Changes to a minibinder against a C-type cytochrome

The target is a C-type cytochrome from Gammaproteobacteria.

Target sequence: MKKAGFWLNLALGAALCTTSQAATVDGVEVSDRFCLTCHGTDGQGNIGIDAPRLAGMERWYLQRQLEIFRSGLRGTHPEDLNGKEMQPMAAILSDESIQDILNWAETWEYKPAEITLTGGDVARGRTLYQTCAACHGAAGEGNEAMRAPALRGQNDFYLVNQLKNFKAGLRGSDSRDQQGSQMRMMAQGIPDDQAITDIVSYINTLGR

Starting binder sequence: MDKELDEAKLILKIMKKGLKNGKFSNPEDRIRFAYHFLRLFYEILNEAKEDGESEEKKEKLEKIAEKMMKKLLKR

Folding the sequences together gives this model.
Amino acid sequence: MKKAGFWLNLALGAALCTTSQAATVDGVEVSDRFCLTCHGTDGQGNIGIDAPRLAGMERWYLQRQLEIFRSGLRGTHPEDLNGKEMQPMAAILSDESIQDILNWAETWEYKPAEITLTGGDVARGRTLYQTCAACHGAAGEGNEAMRAPALRGQNDFYLVNQLKNFKAGLRGSDSRDQQGSQMRMMAQGIPDDQAITDIVSYINTLGR
Amino acid sequence: MDKELDEAKLILKIMKKGLKNGKFSNPEDRIRFAYHFLRLFYEILNEAKEDGESEEKKEKLEKIAEKMMKKLLKR
Repeated sequence: MKKAGFWLNLALGAALCTTSQAATVDGVEVSDRFCLTCHGTDGQGNIGIDAPRLAGMERWYLQRQLEIFRSGLRGTHPEDLNGKEMQPMAAILSDESIQDILNWAETWEYKPAEITLTGGDVARGRTLYQTCAACHGAAGEGNEAMRAPALRGQNDFYLVNQLKNFKAGLRGSDSRDQQGSQMRMMAQGIPDDQAITDIVSYINTLGR
Repeated sequence: MDKELDEAKLILKIMKKGLKNGKFSNPEDRIRFAYHFLRLFYEILNEAKEDGESEEKKEKLEKIAEKMMKKLLKR
């Protein structure tokens, strides 16, 4: 026992404990707390402030959302309170800052979000989801070629809020956000809030 | 090269711009928005304290806190 502990203690532990993860934002070096204070310690989302899971989010989708937040195509509608919280954080990001954030997010361990939604009719949700599957996949796995993000494993409170925002025109109303505009048109076909709950309750049953 | 002071100034800049551009219609939404930046600032204060902040650095951070509160209370 003494000889094994002696060798292992000297070299590996000390040399490998250095962290230098930083991003430069508006000329200032920041740590990942800049993101994770709101998005949860492991990037798992935060229901208390309606911040979505970032861990495991597709790089292309996260990059696009940061870009349209930065430009104001997302998060500027007066009634989009959560988007108005994220928009100023994105507005100061350079292209390099965005890449640094994407690199950080790729290191965060994916875990499917906790299920928090209640009162959904899963069978009705499955029927309603058939339209969504054409772009988002039968298992909610997403489709980069269609520019449709994965839905499985995302915070259900966030999916509900985004479907409501699309339906109400709080998100996706500027034609320069082409994919958001497509989602707005699709979301307008959802009859009411109960149908949104049913759809997301079904999404909660998909592969995690 | 004062990491915490530079971060605190950045947070104040973002909060001020967001309060200006966000046009929050009621005090509750304004407070909800500002709370996120106060949380970030509080984390910066804790890190500076753990690092053994100088009296000069402490005074500068306190002035930033005063500016944050002034901006939040100003409509």

Every structure and binding effect described here is predicted by computation, and none has been measured in a laboratory.

Mutant 1. L10, in the binder's first helix, rests against the target's V25, V28 and F34. What does L10M do to the starting design? Prediction: The change is predicted to impair binding. Methionine keeps V25 and V28 but trades F34 for I92. Although still hydrophobic, its flexible, unbranched chain probably fits this patch less snugly than leucine. The starting design remains the current lead.

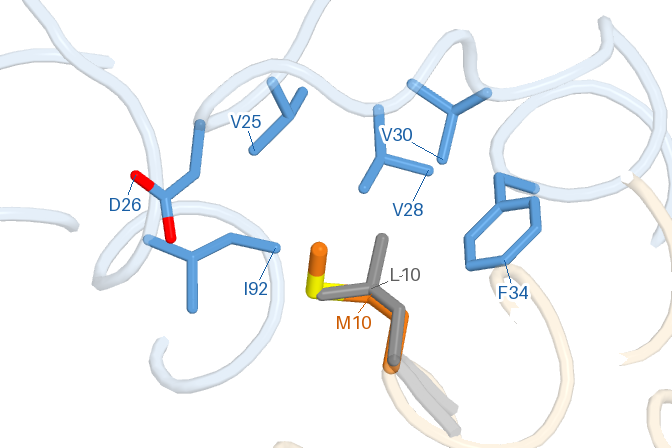
L10M near target V25, V28, F34 and I92, with the old side chain gray, the new one orange and target residues blue. In every panel, a dashed line is a polar contact in that particular model; a bond that most other predictions lack is treated as absent in the text.

Mutant 2. The binder's neighboring I11 touches target F34. How does I11M fare? Prediction: Predicted affinity is essentially unchanged. M11 still meets F34, while binder L10 loses that contact and binder I44 gains one with target R33. Either hydrophobic side chain seems adequate here, and the change is not kept.

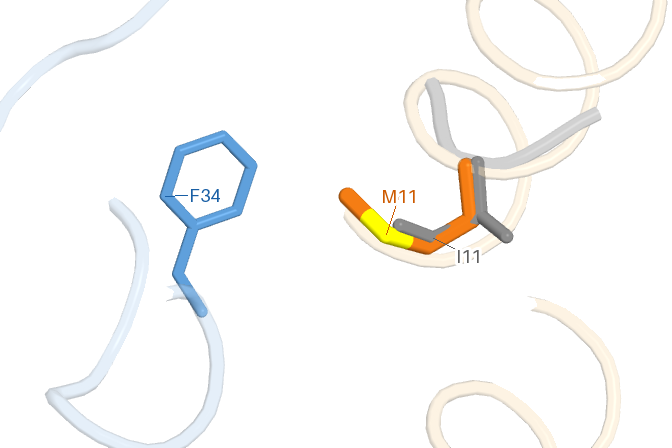
I11M beside target F34.

Mutant 3. In the binder's second helix, F33 lies against target K84, E85 and P88. What follows from F33N? Prediction: Predicted affinity falls. Asparagine forms a hydrogen bond to the backbone of K84, and binder K17 reaches target I92, but the ring's packing is gone. A small polar group apparently cannot make up for that broad surface, so F33 stays.

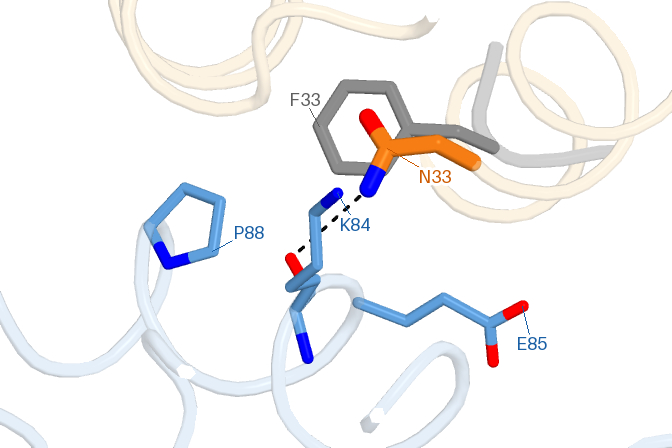
F33N with target K84, E85 and P88.

Mutant 4. L10Q puts an amide where the binder's leucine meets target V25, V28 and F34. What is the effect? Prediction: The change is predicted to destabilize the complex severely. No reliable binding arrangement emerges, so new contacts cannot be assigned. Burying an amide among nonpolar groups would cost it its hydrogen bonds to water, a plausible cause. The current lead stands.

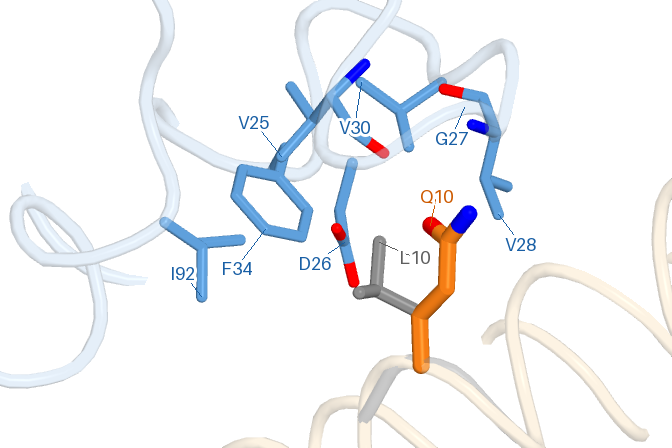
L10Q overlaid on the earlier design's pose, near target V25, V28 and F34.

Mutant 5. I14, on the binder's first helix, nestles among target F34, P88, M89 and I92. How does I14N affect binding? Prediction: Predicted affinity decreases. Of those partners, N14 retains only I92, and the binder shifts. Binder K17 picks up target D26 and I92, and binder N21 bonds to the backbone of target A91, but binder D6 and L10 lose contacts. Isoleucine probably anchors the helix in this hydrophobic patch, and it is retained.

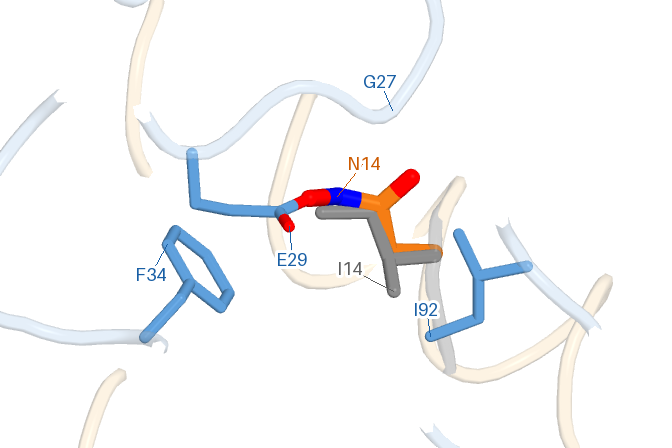
I14N near target F34 and I92, with the old binder overlaid on the new pose.

Mutant 6. L10K places a positive charge at the binder position facing target V25, V28 and F34. What happens to the complex? Prediction: Predicted affinity drops sharply, and the binder cannot be placed with confidence. Lysine has a long hydrocarbon stem, but its charged tip is likely costly to bury among these side chains. The change is discarded.

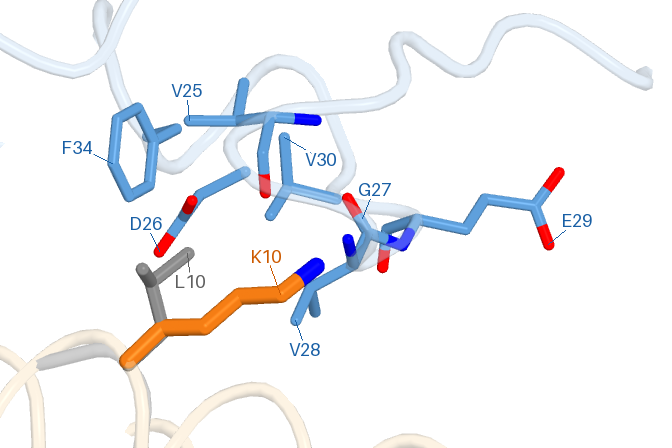
L10K overlaid on the earlier design's pose, near target V25, V28 and F34.

Mutant 7. F33Y adds a hydroxyl to the binder ring that contacts target K84, E85 and P88. What is the result? Prediction: Predicted affinity holds about steady. Tyrosine keeps E85 and P88 but leaves K84. Binder R32 gains packing against target E85, while binder I11 loses target F34. In this design, the ring seems to preserve enough of the fit. The current lead keeps phenylalanine.

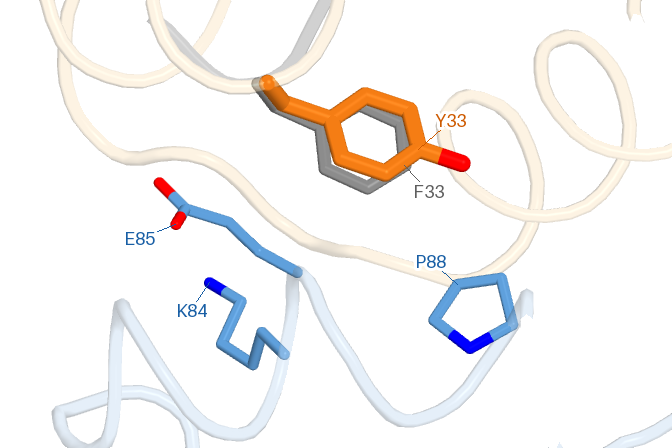
F33Y with target K84, E85 and P88.

Mutant 8. H36, in the binder's second helix, touches target I49 and E85 and hydrogen-bonds to the latter. What does H36Y do? Prediction: The change is predicted to leave binding much as it was. Tyrosine touches the same residues without the hydrogen bond, and several contacts elsewhere rearrange. That bond appears dispensable when another ring fills the space. The change is not carried forward.

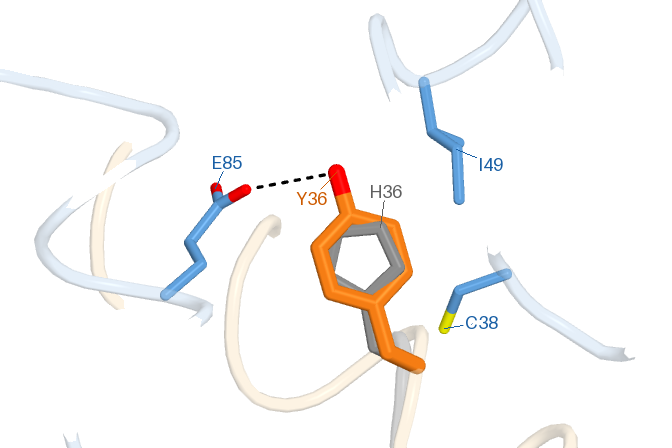
H36Y near target C38, I49 and E85.

Mutant 9. K13, in the binder's first helix, forms a salt bridge with target D26. How does K13L compare? Prediction: Predicted affinity hardly moves. Leucine only grazes D26, and binder I11 loses its contact with target F34. The salt bridge may contribute little, as is common for charge pairs exposed to water. The current lead is unchanged.

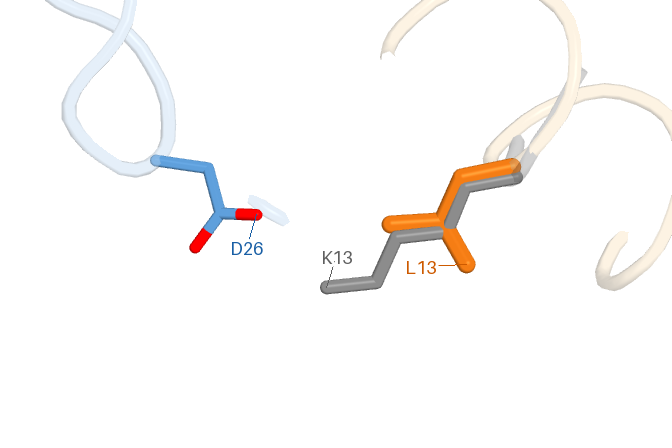
K13L beside target D26.

Mutant 10. E7, in the binder's first helix, leans on target V30 and forms a salt bridge with target R33. What comes of shortening it through E7D? Prediction: The change is predicted to destabilize the complex. Aspartate preserves the salt bridge but no longer reaches V30. This suggests that nonpolar contact matters here and that charge alone is insufficient. The mutant is set aside.

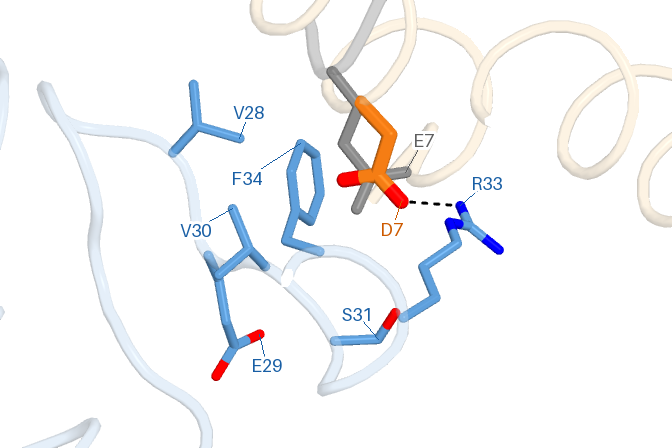
E7D near target V30, S31, R33 and F34.

Mutant 11. E4, near the start of the binder's first helix, has no consistent contact with the target. What does E4D do? Prediction: Predicted affinity rises. D4 forms a salt bridge with target R33, binder K3 pairs with target E29, and binder E7 now also packs against R33. Some contacts disappear, including that of binder L10 with target F34. The shorter side chain may hold its charge in a better place for R33. This mutant becomes the current lead.

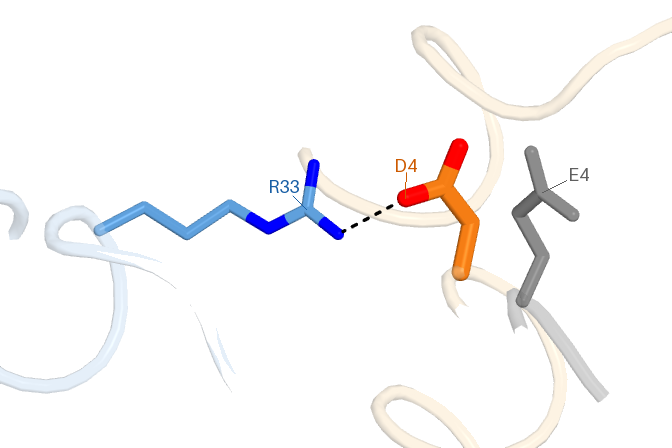
E4D beside target R33.

Mutant 12. In the current lead, binder L10 contacts target V25 and V28. How does trimming it with L10A play out? Prediction: The change is predicted to impair binding greatly, and no dependable model of the complex results. Alanine is nonpolar and suits a helix, but its methyl group probably leaves the space against the valines unfilled. Leucine stays.

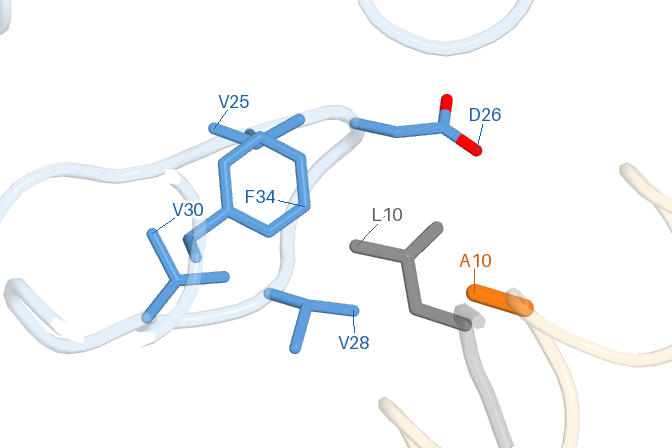
L10A overlaid on the earlier design's pose, near target V25, V28 and F34.

Mutant 13. Binder E7 now lies against target V30 and R33 and keeps its salt bridge to R33. What is the effect of E7T? Prediction: The change is predicted to stabilize the complex. Threonine hydrogen-bonds to the backbone of target S31 and packs against target F34. Binder K3 and D4 also engage S31, though the second helix sheds some contacts. Threonine's hydroxyl and methyl seem to suit this mixed surface, while D4 still supplies a charge partner for R33. The current lead now carries E4D and E7T.

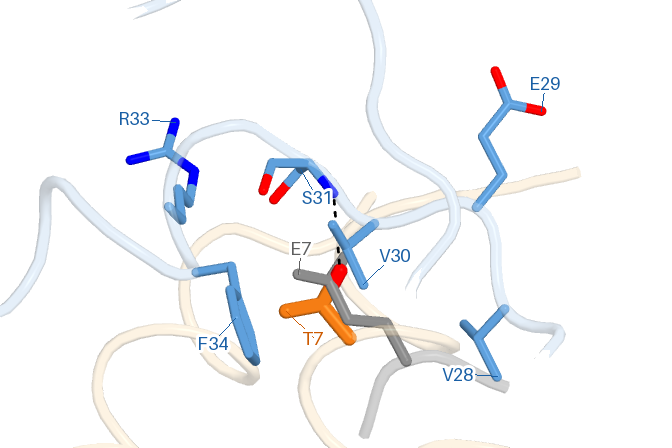
E7T near target V30, S31, R33 and F34.

Mutant 14. Binder L10 now sits among target V25, V28 and I92. What happens when L10F introduces an aromatic ring? Prediction: Predicted affinity falls steeply, and the binder's placement becomes uncertain. The rigid ring may be too bulky or the wrong shape. Taken with the earlier changes at this position, the result suggests a need for leucine's shape as well as its hydrophobicity. The change is rejected.

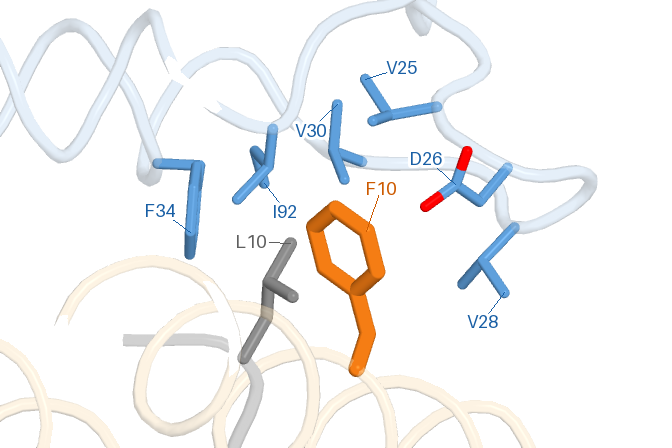
L10F near target V25, V28, F34 and I92.

Mutant 15. K23, in the loop between the binder's helices, makes a backbone hydrogen bond to target K84. What does the charge reversal K23E do? Prediction: There is no appreciable shift in predicted affinity. E23 makes the same bond, which probably explains the tolerance, since any of these side chains leaves the backbone available. The current lead retains lysine.

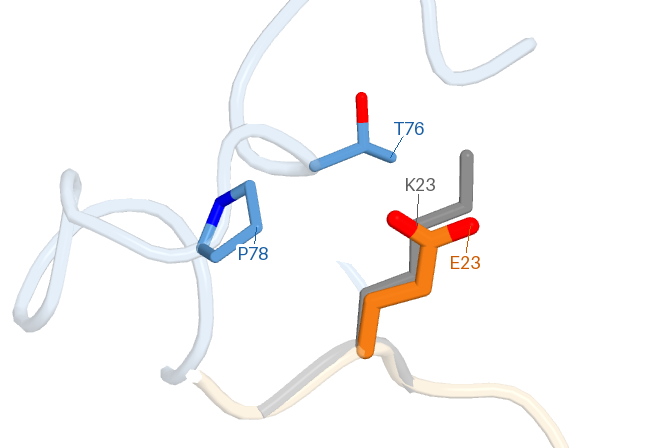
K23E near target T76 and P78.

Mutant 16. S25, in the same binder loop, only brushes target P78 and E79. How does S25T fare? Prediction: Predicted affinity decreases dramatically. T25 has no lasting target contact. At the far end of the first helix, binder K3 and D4 lose their hold on target S31, while binder D6 and L10 gain contacts. These shifts do not readily explain so large an effect, though the added methyl might disturb the loop. Serine is kept.

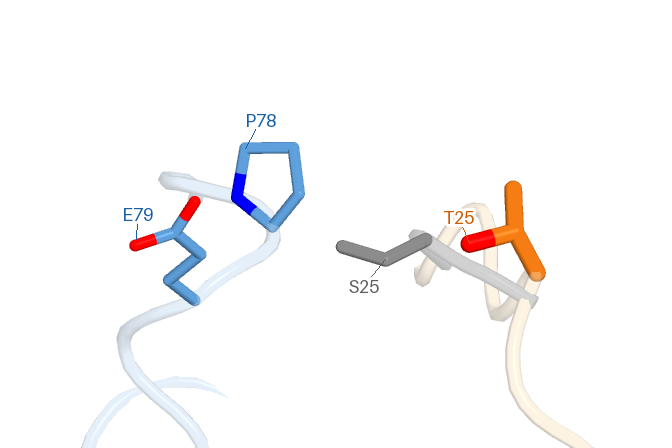
S25T near target P78 and E79.

Mutant 17. In the current lead, binder F33 packs against target P88 alone. What does F33Y do in this setting? Prediction: The change is predicted to impair binding severely. Tyrosine touches K84, E85 and P88, but binder F37 loses target E85 and P88, and binder L40 loses target M89. The hydroxyl may unsettle neighboring packing in the arrangement reached after E4D and E7T. The same change was neutral in mutant 7, so tolerance appears to depend on the rest of the design. It is not adopted.

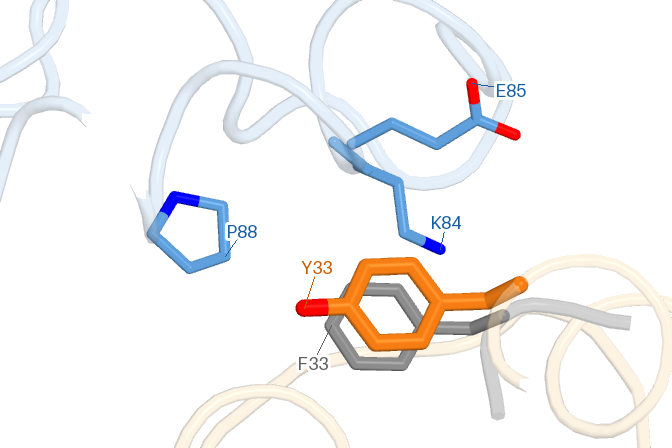
F33Y in the current lead, with target K84, E85 and P88.

The best design overall is mutant 13, which carries E4D and E7T. Its predicted affinity is far higher than that of the starting design, and its interface is modelled with confidence.

Final binder sequence: MDKDLDTAKLILKIMKKGLKNGKFSNPEDRIRFAYHFLRLFYEILNEAKEDGESEEKKEKLEKIAEKMMKKLLKR

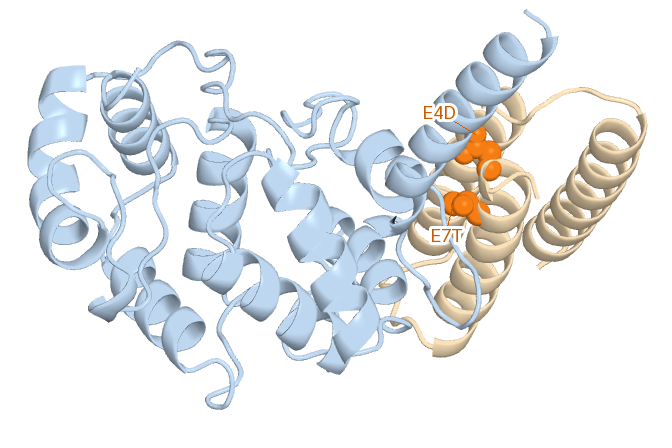
The whole final complex, with the target pale blue, the binder pale orange and the side chains that differ from the start as orange spheres.

The predictions favor a binder that covers the target's hydrophobic V25, V28, F34, P88, M89 and I92 with well-fitted nonpolar side chains. Binder position 10 wants leucine, since flexible, polar, charged, smaller and aromatic replacements all lower predicted affinity. Position 14 favors isoleucine over a polar amide, and position 33 is best left as phenylalanine against target P88. Binder F37 and L40 extend this packing in the model, although neither is varied here.

Beside that patch, the predictions favor short side chains with well-placed polar groups: aspartate at binder position 4 for target R33 and S31, and threonine at position 7 for the S31 backbone and F34. Binder positions 11, 13, 23 and 36 each tolerate the replacement tried, without a predicted gain. The changes to avoid are polar groups in the hydrophobic core, aspartate at position 7, threonine in place of the loop's S25, and tyrosine at position 33 once D4 and T7 are present.